Researcher: How does a nanobody hold a mostly helical surface where exposed aromatic and aliphatic side chains lie among charged ones? The target is a Panacea domain-containing protein from Demequina.

Target sequence: MTDARDFDVAQRIYQKLGWVDSWKLQKLTYYAQAWSLAWTGRPIFADRLEAWADGPVAPTLFRVNKYGRDHIHDTRLPDADISRLEPNALAIVDEVVRFYGEFDKPALVNLTHGERPWRAAYQRGKNSLIESVDMYRFYSELAEIGGAVPSRPAMSVDVVNDDVFDAAFEAELPRWTRTLERLAQ

Starting nanobody: QVQLQESGGGLVQAGGSLRLSCAASGRTFSNYVMGWFRQAPGKEREFVTAIGPRGGSTNYADSVKGRFTISRDNAKNTAYLQMNSLKPEDTAVYYCAGSLMLNGRILLEEVYWGQGTQVTVSS

Modelled complex:
């Protein structure tokens, strides 16, 4: 379970980098979610990510960070609260900033345009939802191939206290078992 | 692309033990629900046991409770089935299966099966 919002991630990005333009902020926020899914199977936030013409966008963050804030370089986002980010989420955001923070905005736009999660969503129509499963598949595969990718950070692993995973497993198991027996026919 | 490979099957006397392994390749394993199903000759494939992605929760078919133990080693991308007190009724091909768990949901569109390993329990 996560109470974190896309603008909480963006606030941490501002904390680490100072002001960055709104396009770069959007791409870094996207990559934080993408790598969280790839490394942990869990999102940082439940807010939507959409395929806009200039790459992935979190619309809630866009509305919060829209009204001329680039002109005054304001790094304080309304309603943002970094304390909603769990320690693992903070580690992921910080590594995304370390790896992608050196890219300028045209480079980040071009990079996301070349990646399946954005391309698949954009082909379904402008502003279409970027599917979490597409992000997981693409970035986990990218990590397995190796090369120029972020490094998985040291993260808290507490299997005994990961009650959310255990509860989800128990809730989903009857559906899984029934379906797999049917598919084996 | 994920591939599952079972090993450890064979012939064993009633009352004996076997340990099956299911090695996964191609992806990080720690986000997968893993389980074992079995199919005796002339019968439908049936659920035996499953383990959650992080290993903290398990489930067993009634017919194997107390005799079988599922475990996993995510560092080795491998799930295990320890089978004790084997009975002739346990004779079957045992299949490892896996599905991704993402955002608290098991993706039923992505199901991976191993090739199966034969377990034969003689009386």
């Amino acid at each position: 379970m996560t109470d974190a919002r896309d603008f909480d991630v963006a606030q941490r990005i501002y904390q680490k980098l100072g002001w960055v333009d709104s396009w770069k902020l959007q791409k870094l926020t996207y990559y934080a979610q993408a790598w969280s899914l790839a490394w942990t199977g869990r999102p940082i936030f439940a807010d939507r990510l959409e395929a806009w013409a200039d790459g992935p966008v979190a619309p809630t963050l866009f509305r919060v960070n829209k009204y001329g804030r680039d002109h005054i370089h304001d790094t304080r986002l309304p309603d943002a609260d970094i304390s909603r980010l769990e320690p693992n989420a903070l580690a992921i955001v910080d590594e995304v900033v370390r790896f992608y923070g050196e890219f300028d905005k045209p480079a980040l736009v071009n990079l996301t345009h070349g990646e399946r999660p954005w391309r698949a969503a954009y082909q379904r129509g402008k502003n279409s939802l970027i599917e979490s499963v597409d992000m997981y598949r693409f970035y986990s595969e990218l990590a397995e191939i190796g090369g120029a990718v972020p490094s998985r950070p040291a993260m808290s692993v507490d299997v005994v206290n990961d009650d959310v995973f255990d509860a989800a497993f128990e809730a989903e198991l009857p559906r899984w078992t029934r379906t797999l027996e049917r598919l084996a026919q | 692309q994920v591939q599952l490979q079972e090993s450890g099957g064979g012939l064993v006397q009633a009352g004996g033990s076997l340990r099956l392994s299911c090695a996964a390749s191609g992806r990080t394993f720690s986000n997968y629900v893993m389980g074992w199903f079995r199919q005796a000759p002339g019968k439908e494939r049936e659920f035996v046991t499953a383990i959650g992605p992080r290993g903290g929760s398990t489930n067993y078919a009634d017919s194997v409770k107390g005799r079988f133990t599922i475990s996993r080693d995510n560092a080795k991308n491998t799930a295990y089935l320890q089978m004790n007190s084997l009975k002739p009724e346990d004779t079957a091909v045992y299949y490892c299966a896996g599905s991704l768990m993402l955002n608290g949901r098991i993706l039923l569109e992505e199901v991976y099966w191993g090739q199966g390993t034969q377990v034969t329990v003689s009386s």

Modeller: It has to cover the greasy patches while accommodating the charges. All structures and outcomes here are computed from models of the complex, not measured. Numbering is sequential along each chain, and every edit is to the binder.

Researcher: Is the predicted effect of N103→D/R105→L, in CDR3, enhancing, neutral or detrimental?

Modeller: Neutral. D103 keeps the backbone hydrogen bond to target G41 and the contact with P43. L105 gives up a salt bridge to target E172 but also removes a positive charge near R175, so the effects may cancel. The start remains the running best.

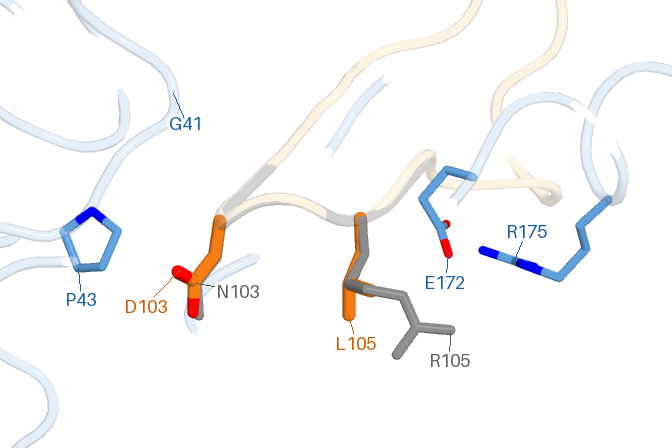
N103→D/R105→L near target G41, P43, E172 and R175, with old side chains gray, new ones orange and target residues blue. Throughout, dashed lines are the polar contacts of just the one model drawn; the text follows the consensus of the predictions, so the two can differ.

Researcher: Does L100→Y/E110→R, also in CDR3, make the binder stickier?

Modeller: No, it is predicted to be far less sticky, with no reliable pose. L100 lay against target Y136, and E110 paired with target R137. Arginine there would plausibly be repelled, though the tyrosine could also be responsible.

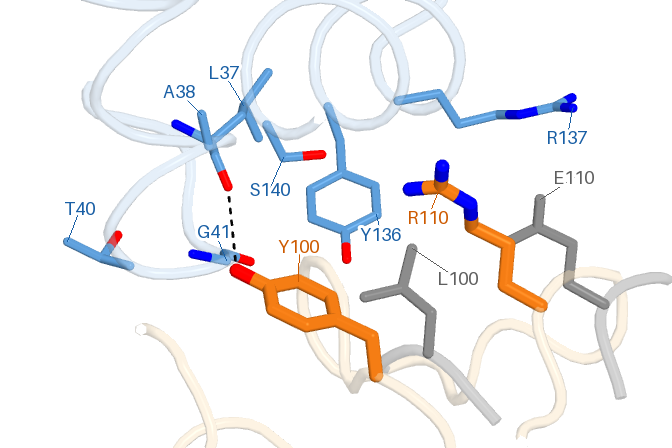
L100→Y/E110→R beside target Y136 and R137.

Researcher: Does N103→D/R105→K weaken or strengthen the grip?

Modeller: It strengthens the predicted grip and becomes the running best. D103 again holds target G41 and P43, while K105 only grazes E172. The sole difference from the first trial is lysine in place of leucine. Perhaps a flexible positive charge suits this exposed spot, but the contacts don't show why.

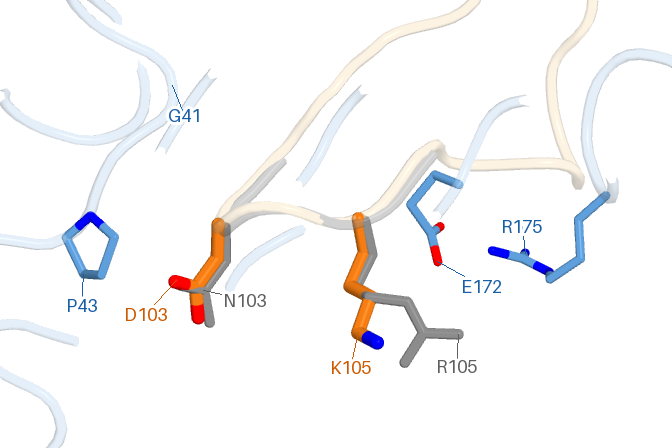
N103→D/R105→K near target G41, P43, E172 and R175.

Researcher: What would you anticipate from Y32→W/A97→H, in CDR1 and CDR3?

Modeller: A decline in predicted binding. W32 gains a hydrogen bond to target Y136, and H97 presses on W176 and L180, which alanine only brushed. However, binder L108 loses target R175 and binder V111 loses L183, suggesting that the added bulk displaces CDR3.

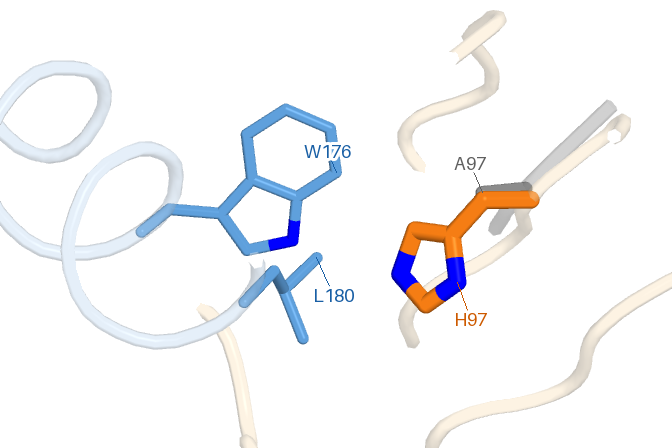
A97→H beside target W176 and L180.

Researcher: Does N31→I/A97→Y make it bind better?

Modeller: No, it is modelled to bind far worse. I31 trades a hydrogen bond to the target's G41 backbone for contact with G41, Y136 and F165. Y97 reaches target W176 and L180, but binder F37 loses W176 and L108 again loses R175. Crowding at 97 would fit both trials there, though neither isolates it.

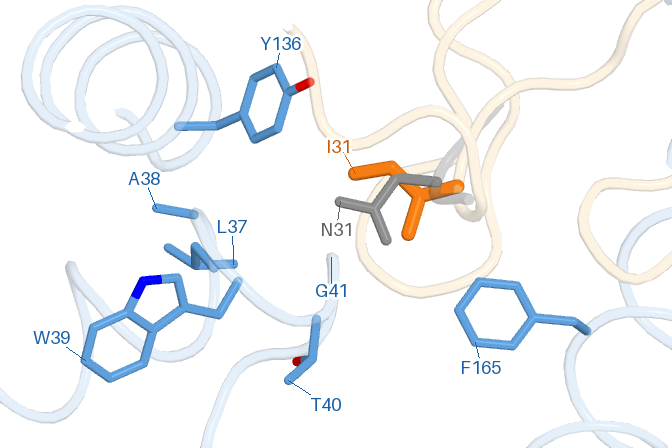
N31→I among target G41, Y136 and F165.

Researcher: What is the expected effect of R27→F/M101→Y, in CDR1 and CDR3?

Modeller: It is expected to diminish binding greatly. R27 only skimmed target E144, and F27 finds no lasting partner. Y101 keeps target F165 and F169 but loses A168, while neighbouring binder L102 loses target L37. Flexible methionine may fit this helix face better than a rigid ring.

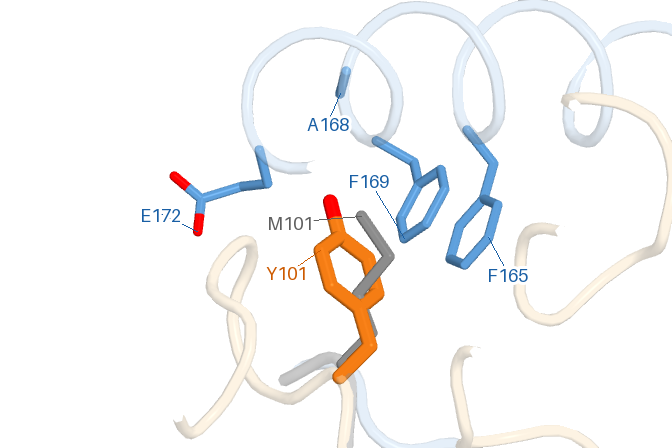
M101→Y against target F165, A168 and F169.

Researcher: How would you classify R27→Q/G56→S, in CDR1 and CDR2?

Modeller: Neutral in the predictions, so the running best stands. Q27 lies loosely by target Y136 and S140. S56 adds a hydrogen bond to target D166, but binder R54 loses one to the T40 backbone, possibly an even trade.

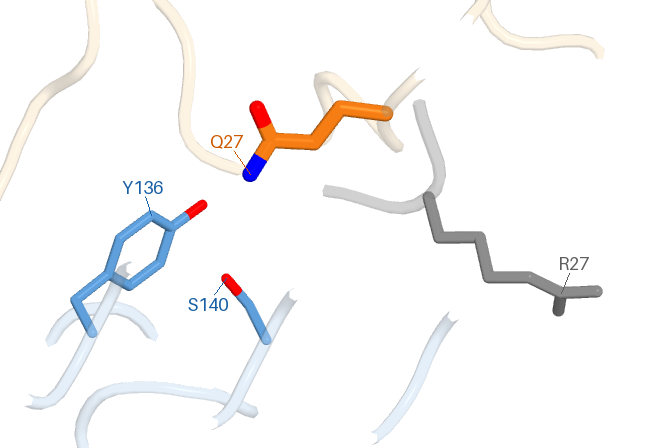
R27→Q near target Y136 and S140, with the old binder overlaid on the new pose.

Researcher: Is the binder stickier with G35→I/L102→H, in CDR1 and CDR3?

Modeller: No, far less sticky by prediction, and it finds no dependable placement. L102 nestled among target L37, G41, S132, V133 and Y136, a largely nonpolar pocket that may not suit histidine. G35 sat at the edge of target W176, where isoleucine may lack room.

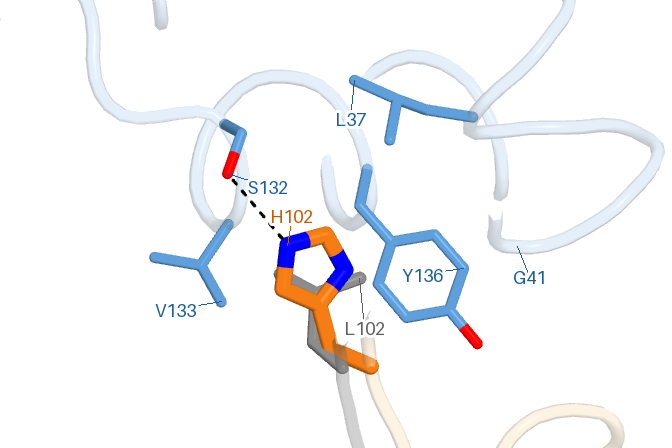
L102→H among target L37, G41, S132, V133 and Y136.

Researcher: What happens to the grip with I51→F/G104→L, in CDR2 and CDR3?

Modeller: The modelled grip strengthens, giving a new running best. Glycine hardly reached target A168 and E172, whereas L104 covers R42, V164, F165 and A168. Burying that surface is the likelier cause, since F51 stays as marginal to target F169 as isoleucine was. Still, the edits came together, and binder F37 and F47 also gain contacts.

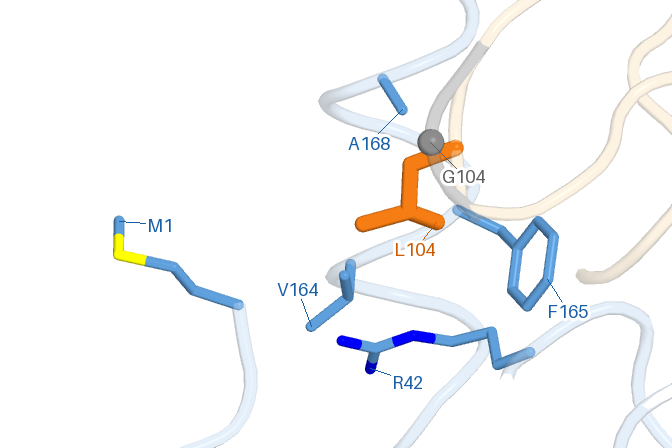
G104→L against target R42, V164, F165 and A168.

Researcher: What outcome would you expect from I106→L/V111→T, both in CDR3?

Modeller: A predicted improvement, and both are carried forward. L106 still rests on target E172 and W176, with its backbone hydrogen bond moving from E172 to R175. T111 keeps target L180 but releases L183. In CDR1, binder R27 and Y32 settle against target Y136. A subtle reseating may help, but the contacts offer no clear explanation.

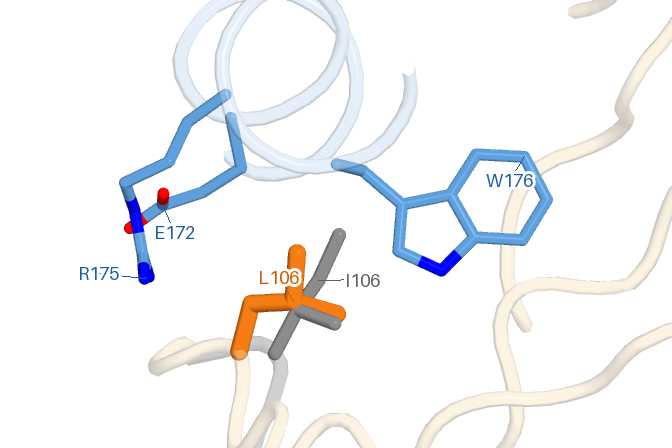
I106→L beside target E172, R175 and W176.

Researcher: Does Y32→F/S57→D, in CDR1 and CDR2, improve binding?

Modeller: No, computed binding is far worse, and neither new residue keeps a steady contact. Y32 leaned on target Y136. S57 touched target F169 and hydrogen-bonded to D166 and E170, so aspartate there probably meets repulsion from both acids. The lost tyrosine hydroxyl may matter too.

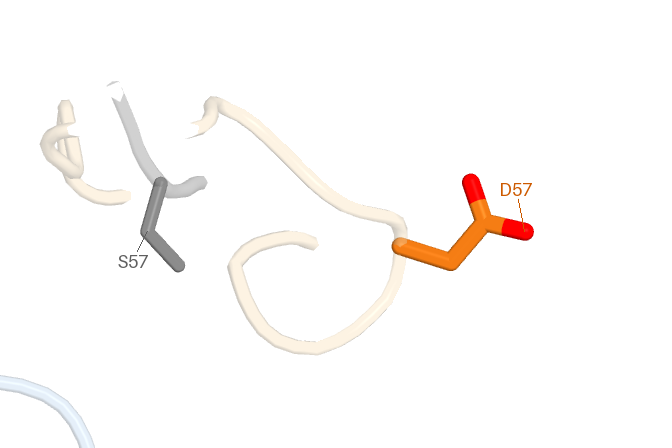
S57→D with the old binder overlaid on the new pose, and no target residue close enough to draw.

Researcher: What effect is expected from N31→W/L107→I, in CDR1 and CDR3?

Modeller: It is expected to enhance binding, and it becomes the running best. N31 was contacting target Y136, while W31 spreads across W39, T40, G41, Y136 and F165. I107 simply keeps target V133, and binder R54 swaps its T40 hydrogen bond for a salt bridge to D162. The broad ring plausibly covers this patch more fully than asparagine or isoleucine, though it is never tested alone.

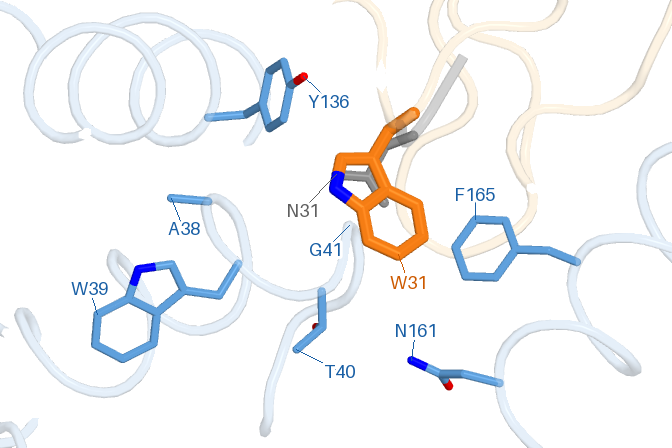
N31→W against target W39, T40, G41, Y136 and F165.

Researcher: Is R27→Y/S99→P, in CDR1 and CDR3, enhancing, neutral or detrimental?

Modeller: Strongly detrimental in the predictions, leaving no trustworthy pose. R27 was hydrogen-bonding to target S140 and the R137 backbone, and S99 to target W176. Proline lacks serine's hydroxyl and constrains the backbone, so it may distort the loop, but either edit could be the cause.

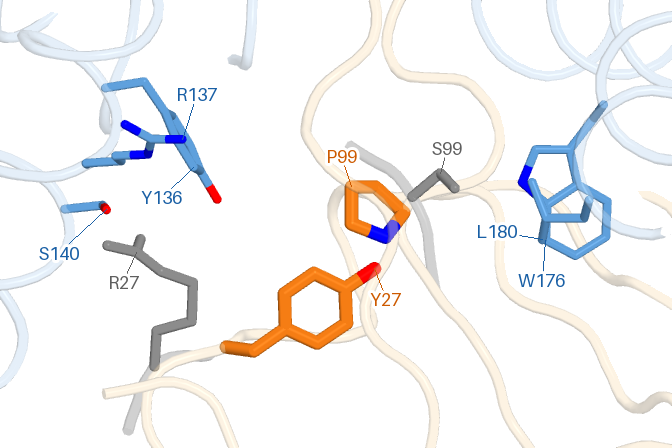
R27→Y/S99→P near target R137, S140 and W176, with the variant overlaid on the earlier design's pose.

Researcher: Would G35→D/E110→L, in CDR1 and CDR3, make it stickier?

Modeller: No, it is predicted to be much less sticky, without a convincing pose. Leucine cannot keep E110's salt bridge to target R137, and D35 would put a charge near target W176. Every variant at either position fares badly, though always with a second edit present.

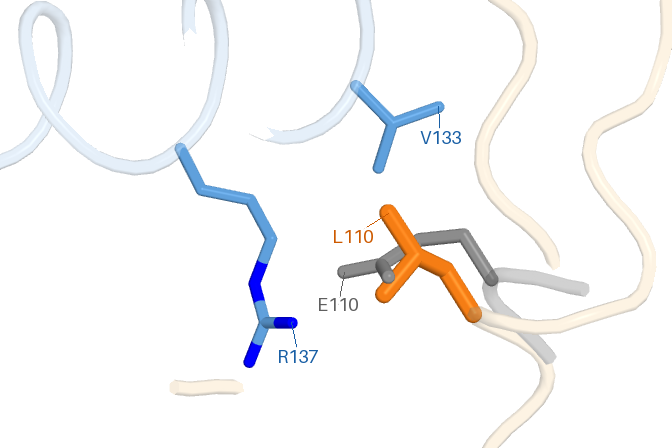
E110→L near target V133 and R137.

Researcher: Does A50→D/S57→G, in CDR2, weaken or strengthen the grip?

Modeller: It greatly weakens the predicted grip, and the pose becomes uncertain. A50 sat against target F169 and W176, where burying a carboxylate is likely costly. Glycine also removes the S57 hydroxyl, the probable link to target E170.

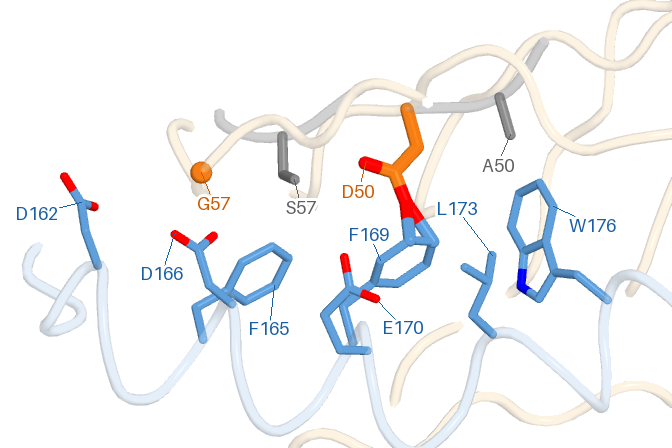
A50→D/S57→G near target D166, F169, E170 and W176.

Researcher: Which design is best overall?

Modeller: The one carrying N31→W/I51→F/N103→D/G104→L/R105→K/I106→L/L107→I/V111→T. It is predicted to bind far better than the start, with a confidently modelled interface.

Final sequence: QVQLQESGGGLVQAGGSLRLSCAASGRTFSWYVMGWFRQAPGKEREFVTAFGPRGGSTNYADSVKGRFTISRDNAKNTAYLQMNSLKPEDTAVYYCAGSLMLDLKLILEETYWGQGTQVTVSS

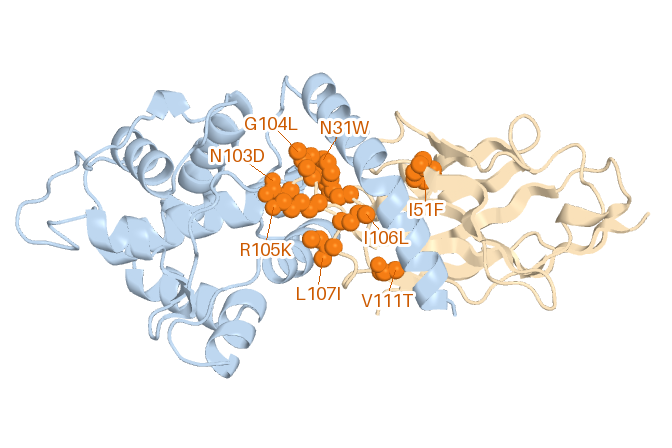
The final complex, with the target pale blue, the binder pale orange and side chains that differ from the start as orange spheres.

Researcher: So what does this target want from a binder?

Modeller: The predictions favor nonpolar coverage of its exposed aromatics. Binder W31 spans target Y136 and F165, L102 fills the pocket by Y136, and M101 and L104 cover the F165 region. Binder V33, F37, F47, A50 and L106 surround target W176.

Around that core, they favor matched polar partners: binder E110 for target R137, D103 for R42, R54 for D162, and serines at 57 and 99 for E170 and W176. At binder position 105, lysine does better than leucine.

Since the edits came in pairs, the cautions are inferences. Keep binder positions 35, 50 and 97 small and uncharged, and avoid acid at 57, proline at 99, rings at 27 and 100 to 102, and loss of the negative charge at 110.